Q: The target is a DUF2383 domain-containing protein from an unclassified Hymenobacter: MAAINSDAARAFNDLVEIAKTGAKGYQEAAEGVSNPQLKSELSRLSQQRAQFVSELEQQARQAGIDVTNDNTVEGVVADAAAAVHRGWINLKSAITGQSDDAILGECETGDQVALQAYETALKSGIPAQVSSVVQKQHGEILAAKNQITQWKGSNR

The starting design is a 65-residue minibinder: NTSHLSPKQRKARRERLLRVRRIAMMEFAVMIDKAIEAGVDQSVVDDLTRGASELNKKFEEALAQ

Co-folded model of the target and the binder:
């Protein structure tokens, strides 16, 4: 059994965190938008990100990657989510007055961060089979981000 | 309070704190880039920077425990 290096393990755990946060973030976004078609599409993206978590956890088991899941810091984790959300609200009030566009912008920002994390993980030395799953998920995130950008543009 | 944690639990706690901070700071970096690109008032960029700094202080406090 080949040992995974610490950079690769860290990068992989970033992906698990991002996918979990993405599932929750897309569910909240679906609840917050007023357009019914957007509700349906954002809910689908929430389910997609939950599926990413399952796939990554499966790869971790097969590759012997330790997925660190600690609950003692949930308060600070919640503070981080709140700070990011407040930052986005401040930016929204400066750029757009449309609430669905603001929600889509927050989703787009989250996917930009996710794509950077996925790209870092692909350069980190993860095993080839894990890399294949990560590449597939990266492509799906990029497609979702591009779709979100189009939704923002088409509701002028 | 971390006094009850085993060495393995302390390591997992630290790893998660570093992970969540890293992800949150990336989110702030993207928001700051978007604010600059949109040409918003400088006070918005300053507020985002301050929010990131204040959040980082909370992580430093948690990491010191």

Where do they meet?

A: The binder lays two helices across a mostly helical site. Arginines on its first helix face the target's acidic D14, E17 and E74, while nonpolar side chains from both helices cover a surface running from target V73 through V84 to I95. All structures and binding verdicts here are predictions from a modeled interface, not measurements.

Q: Is the variant with binder substitutions M26F, K34T and L55W tighter or looser than the start?

A: Originally, M26 touches target V113 and Q116, K34 touches target W88 and T109, and L55, on the second helix, covers target D79, A80 and A83. The prediction is looser. F26 trades Q116 for T109, T34 reaches only target L91, and W55 loses D79. Any of these rearrangements could be responsible.

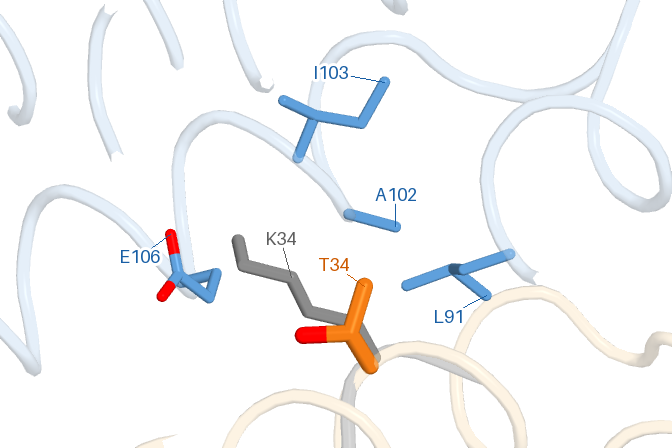
K34T near target L91, I103 and E106, with the old side chain gray, the new one orange and target residues blue. Dashes in these pictures mark polar contacts in a single prediction; the text goes by what most predictions agree on, which may be fewer bonds.

Q: Should R16A, F28I and A35L keep, gain or lose binding?

A: R16 forms salt bridges with target E17 and E74 and a hydrogen bond to the D70 backbone. F28 rests on target A83 and V84, and A35 grazes target L91. A large loss is expected. No reliable bound arrangement emerges, so contacts cannot identify the cause.

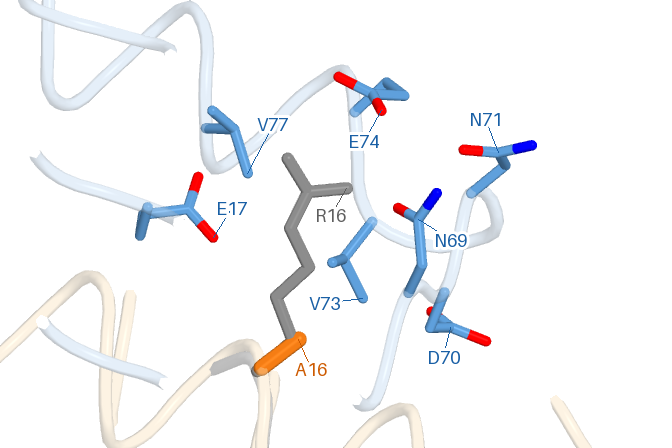
R16A overlaid on the earlier pose, near target E17, D70 and E74.

Q: Which way does binding move with R13P and F28W?

A: R13 lies against target D70 and V73, and F28 against target A83 and V84. Predicted binding hardly moves. P13 keeps D70, and the larger W28 extends to target G87, but binder M31 loses V84, so gains and losses may cancel.

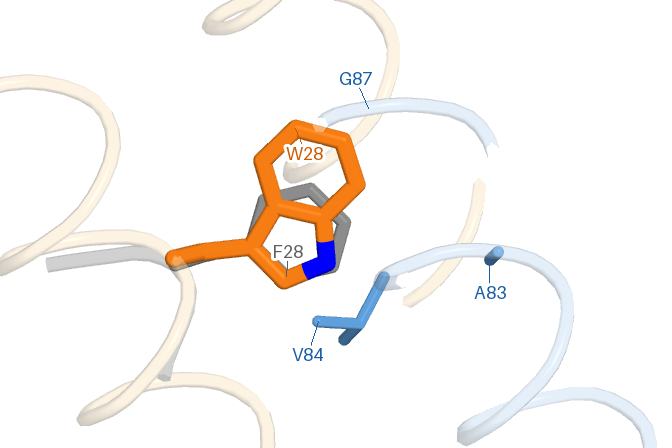
F28W beside target A83, V84 and G87.

Q: What is the verdict on R13Y with K34L?

A: R13 meets target D70 and V73, while K34 meets target W88 and T109. Neutral, with modeled binding about flat. Y13 keeps only V73, and L34 covers target W88 and L91 as the binder shifts. Leucine plausibly stands in for lysine's nonpolar stem.

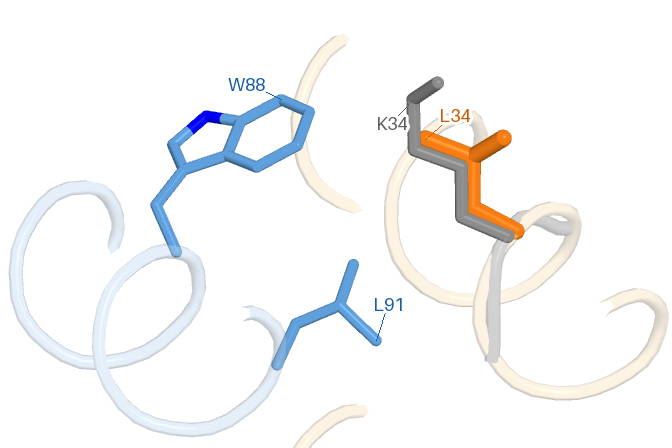
K34L beside target W88 and L91.

Q: Is the R16G, R22H and E27N variant tighter or looser?

A: R16 pairs with target E17 and E74, R22 pairs with target D14 near R10, and E27 lies on target V84 and V113. Neither, as predicted affinity is similar. G16 and H22 make no lasting contact, but the binder shifts, and target W88 gains a hydrogen bond from N27 and packing from binder V30. That may offset the missing salt bridges.

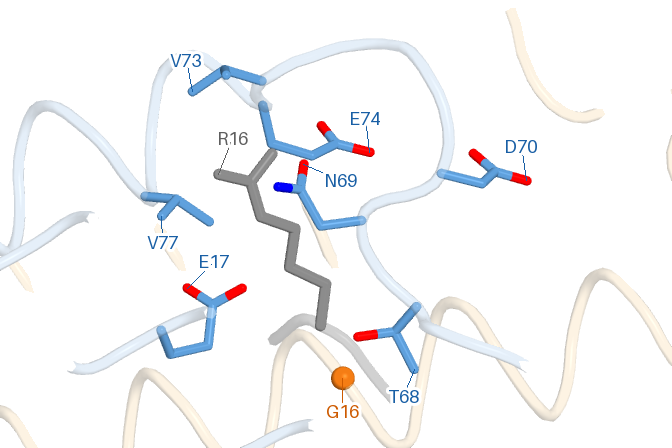
R16G near target E17, D70 and E74.

Q: Is R13W with A38R expected to keep, gain or lose binding?

A: R13 contacts target D70 and V73, and A38, at the far end of the first helix, contacts target I95. It is predicted to lose binding. W13 retains V73, while R38 sits near target K152 and binder V40 loses I95. Repulsion between positive charges is a reasonable suspect, since other variants tolerate replacing R13.

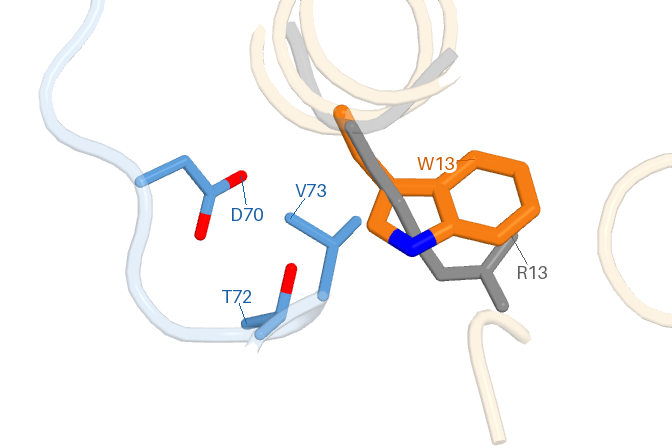
R13W beside target D70, T72 and V73.

Q: In which direction do L17I and M26R take binding?

A: L17 touches target V73 and V76, and M26 touches target V113 and Q116. No clear change is predicted. I17 keeps only V73, and R26 finds no stable partner. The binder shifts to bring its E27 and V30 against target W88, which may compensate.

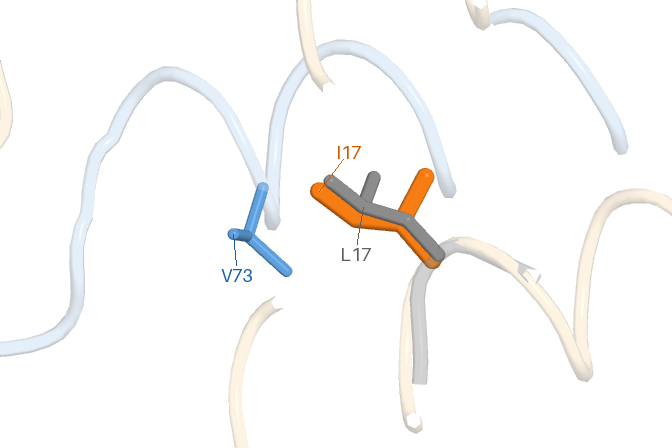
L17I beside target V73.

Q: How would you judge R19D, R22K, E27H and F59K?

A: R19 bonds to target N13, E17 and T68, and R22 to target D14. E27 rests on target V84 and V113, and F59 on target V76 and A80. Very unfavorable, with computed binding falling sharply and no dependable pose. Aspartate facing an acidic patch and lysine facing a nonpolar one are both plausible causes.

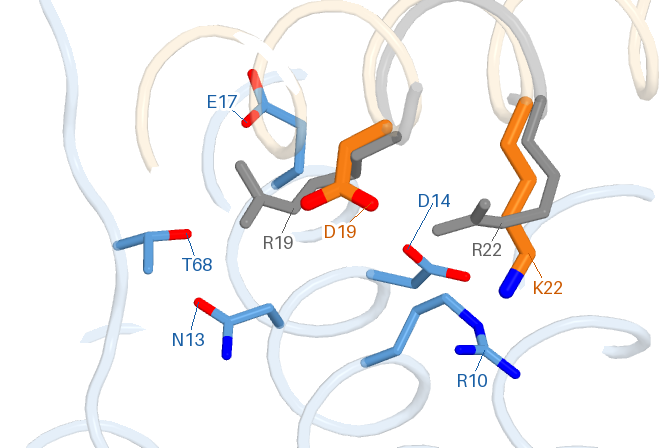
R19D and R22K overlaid on the earlier pose, near target N13, D14 and E17.

Q: Do R16M and A62W make a tighter or a looser binder?

A: R16 bridges target E17 and E74, while A62, on the second helix, just brushes target V76. Looser, by prediction. M16 touches only target V73, W62 reaches target V76 and D79, and binder R19 loses its hydrogen bond to target T68. The lost salt bridges seem an incomplete explanation, because the R16G variant manages without them.

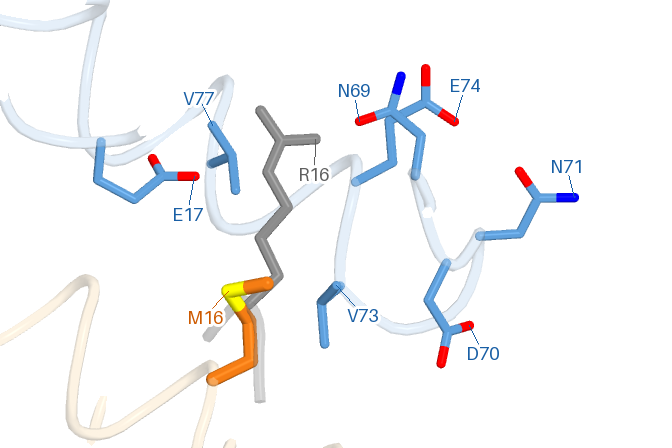
R16M near target E17, V73 and E74.

Q: Would L17I with A35Q keep, gain or lose binding?

A: L17 sits on target V73 and V76, and A35 scarcely reaches target L91. A gain is expected, making this the best design so far. I17 again keeps only V73, while the longer Q35 settles against L91. That added packing may help, though neither substitution is tested alone.

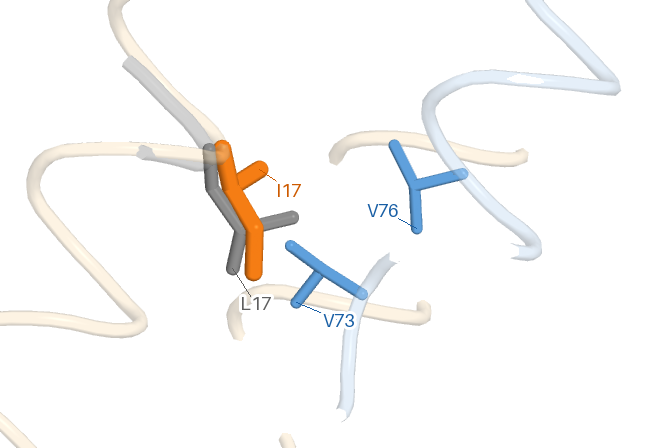
L17I beside target V73 and V76.

Q: From that design, which way does binding go with E15K, K34R and V40W?

A: Here E15 grazes target T68, K34 pairs with target E108 and touches T109, and V40, in the loop between the binder's helices, grazes target L91. Steeply downward, in the prediction. The variant has no trustworthy pose, so the effects of charge and bulk cannot be separated.

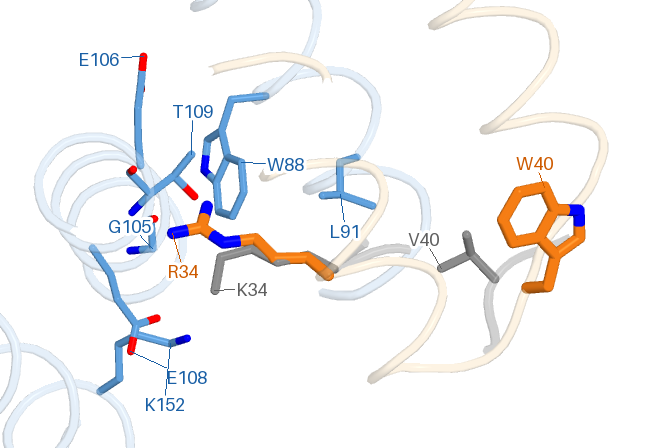
K34R and V40W overlaid on the earlier pose, near target L91, E108 and T109.

Q: What verdict do E27Y, Q35A and E61K receive?

A: E27 lies on target V84 and V113, Q35 lies on target L91, and E61 has no regular partner. Favorable, as predicted binding rises, and this becomes the best design so far. Y27 keeps both valines and adds target T109 and G110. An aromatic ring probably suits this largely nonpolar patch better than a carboxylate. The restored A35 gives up most of the L91 contact and K61 stays clear of the target, so tyrosine is the likeliest contributor, though it is not isolated.

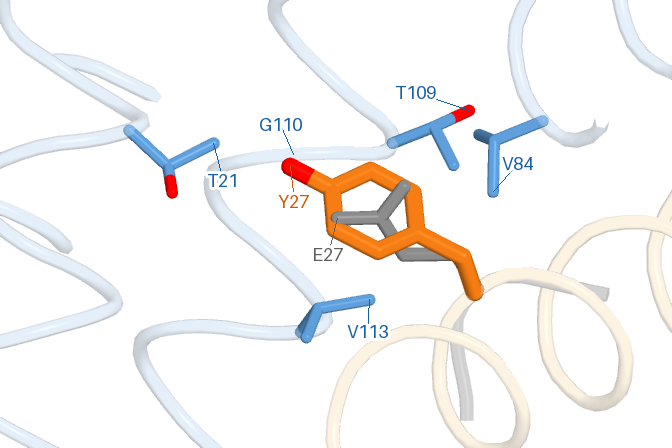
E27Y among target V84, T109, G110 and V113.

Q: Against that design, is the A12E, Y27Q and V30S variant tighter or looser?

A: A12 skims target N69 and D70, Y27 fills the patch just described, and V30 touches target T109, Q112 and V113. Much looser, as modeled. E12 holds no contact, Q27 keeps only target V84, and S30 merely brushes target W88. Putting polar side chains at two neighboring packing positions probably undermines the middle of the interface.

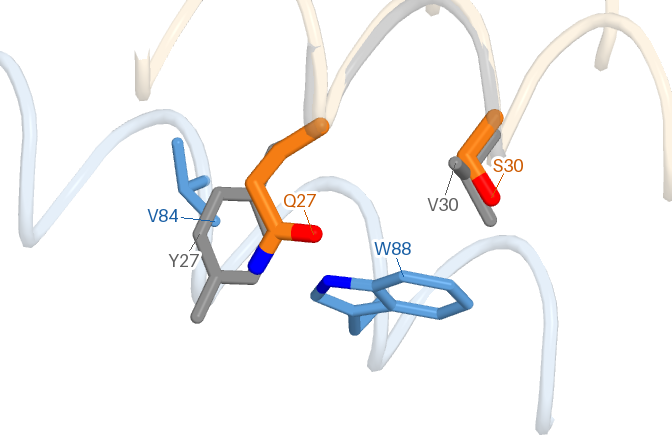
Y27Q and V30S near target V84 and W88.

Q: Should Q9I with R19Q keep, gain or lose binding?

A: Q9 hardly reaches target D70, while R19 forms a salt bridge with target E17 and hydrogen bonds with N13 and T68. It is expected to keep it. I9 makes no lasting contact. Q19 hydrogen bonds to target D14 and the N13 backbone and still touches E17, so a neutral donor can apparently serve here.

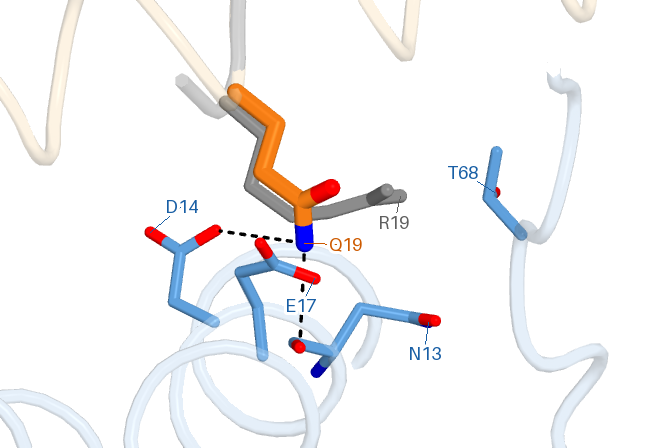
R19Q among target N13, D14, E17 and T68.

Q: What direction does binding take with R19H and M26Q?

A: R19 holds that same polar network, and M26 now covers target V113, Q116 and A117. Predicted binding drops a long way. H19 hydrogen bonds to target R10 and D14 but leaves E17, and Q26 only grazes V113. Other variants tolerate replacing either residue, so the cost may come from histidine's different reach or from disturbing both patches together.

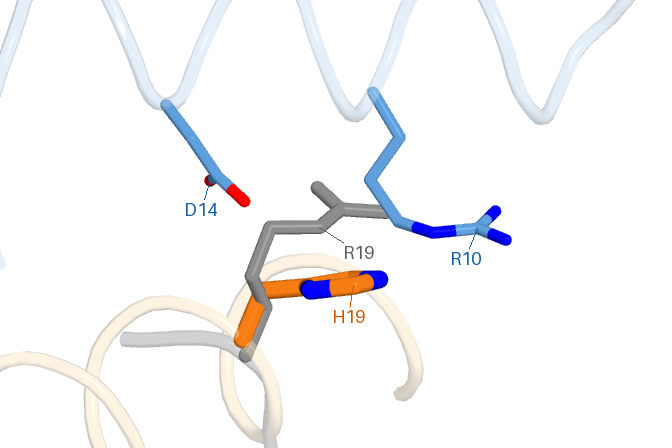
R19H beside target R10 and D14.

Q: What is your verdict on T2S, V30I, D33K and L48I?

A: T2 and D33 have no steady partners, V30 meets target T109, Q112 and V113, and L48, on the second helix, meets target G87. Favorable, with computed binding up, so this is now the best design so far. I30 keeps the same neighbors, I48 moves to target L91, and S2 and K33 stay off the interface. The isoleucines may fit more snugly, but the credit cannot be divided.

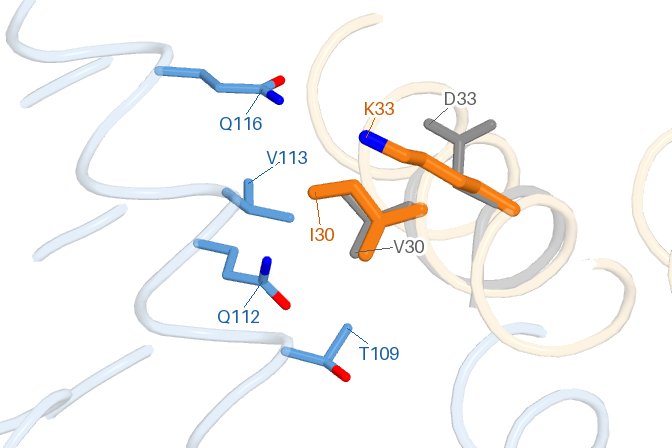
V30I and D33K near target T109, Q112, V113 and Q116.

Q: Is the R22E, Y27I and A35Y variant tighter or looser than that?

A: R22 pairs with target D14, Y27 spans target V84, T109, G110 and V113, and A35 lightly touches target L91. Far looser, by prediction, with no convincing pose. E22 could repel D14, I27 may underfill the tyrosine's space, and Y35 may crowd L91, but these remain guesses.

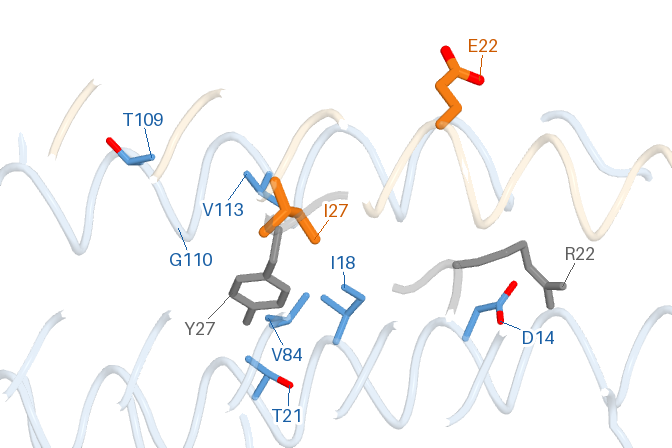
Y27I and R22E near target D14, V84, T109 and V113.

Q: Which design is best overall?

A: The one carrying T2S, L17I, E27Y, V30I, D33K, L48I and E61K. It has a confidently modeled interface and is predicted to bind far better than the start: NSSHLSPKQRKARRERILRVRRIAMMYFAIMIKKAIEAGVDQSVVDDITRGASELNKKFEKALAQ

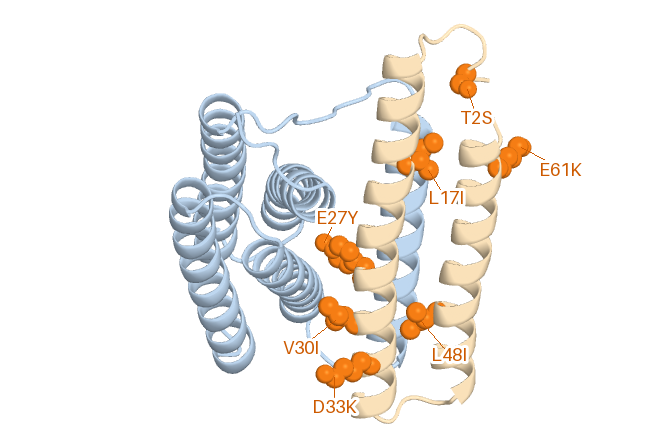
The whole final complex, with the target pale blue, the binder pale orange and side chains that differ from the start as orange spheres.

Q: What does this target want from a binder?

A: The predictions favor a well-filled nonpolar center, with binder Y27 and I30 over the target patch around T109 and V113, flanked by binder M26, F28 and M31. On the second helix, I48, L55 and F59 extend that cover to target L91, A83, A80 and V76.

Opposite the target's acidic patch, they favor positive charges or hydrogen bond donors, supplied by binder R16, R19 and R22, although each is replaceable in some combination. Binder position 13 is fairly permissive, and position 34 accommodates lysine or leucine.

They disfavor variants with acids at binder positions 19 or 22, arginine at 38 near target K152, or smaller side chains in place of Y27. Those warnings all come from combined substitutions, so none is established for a single residue.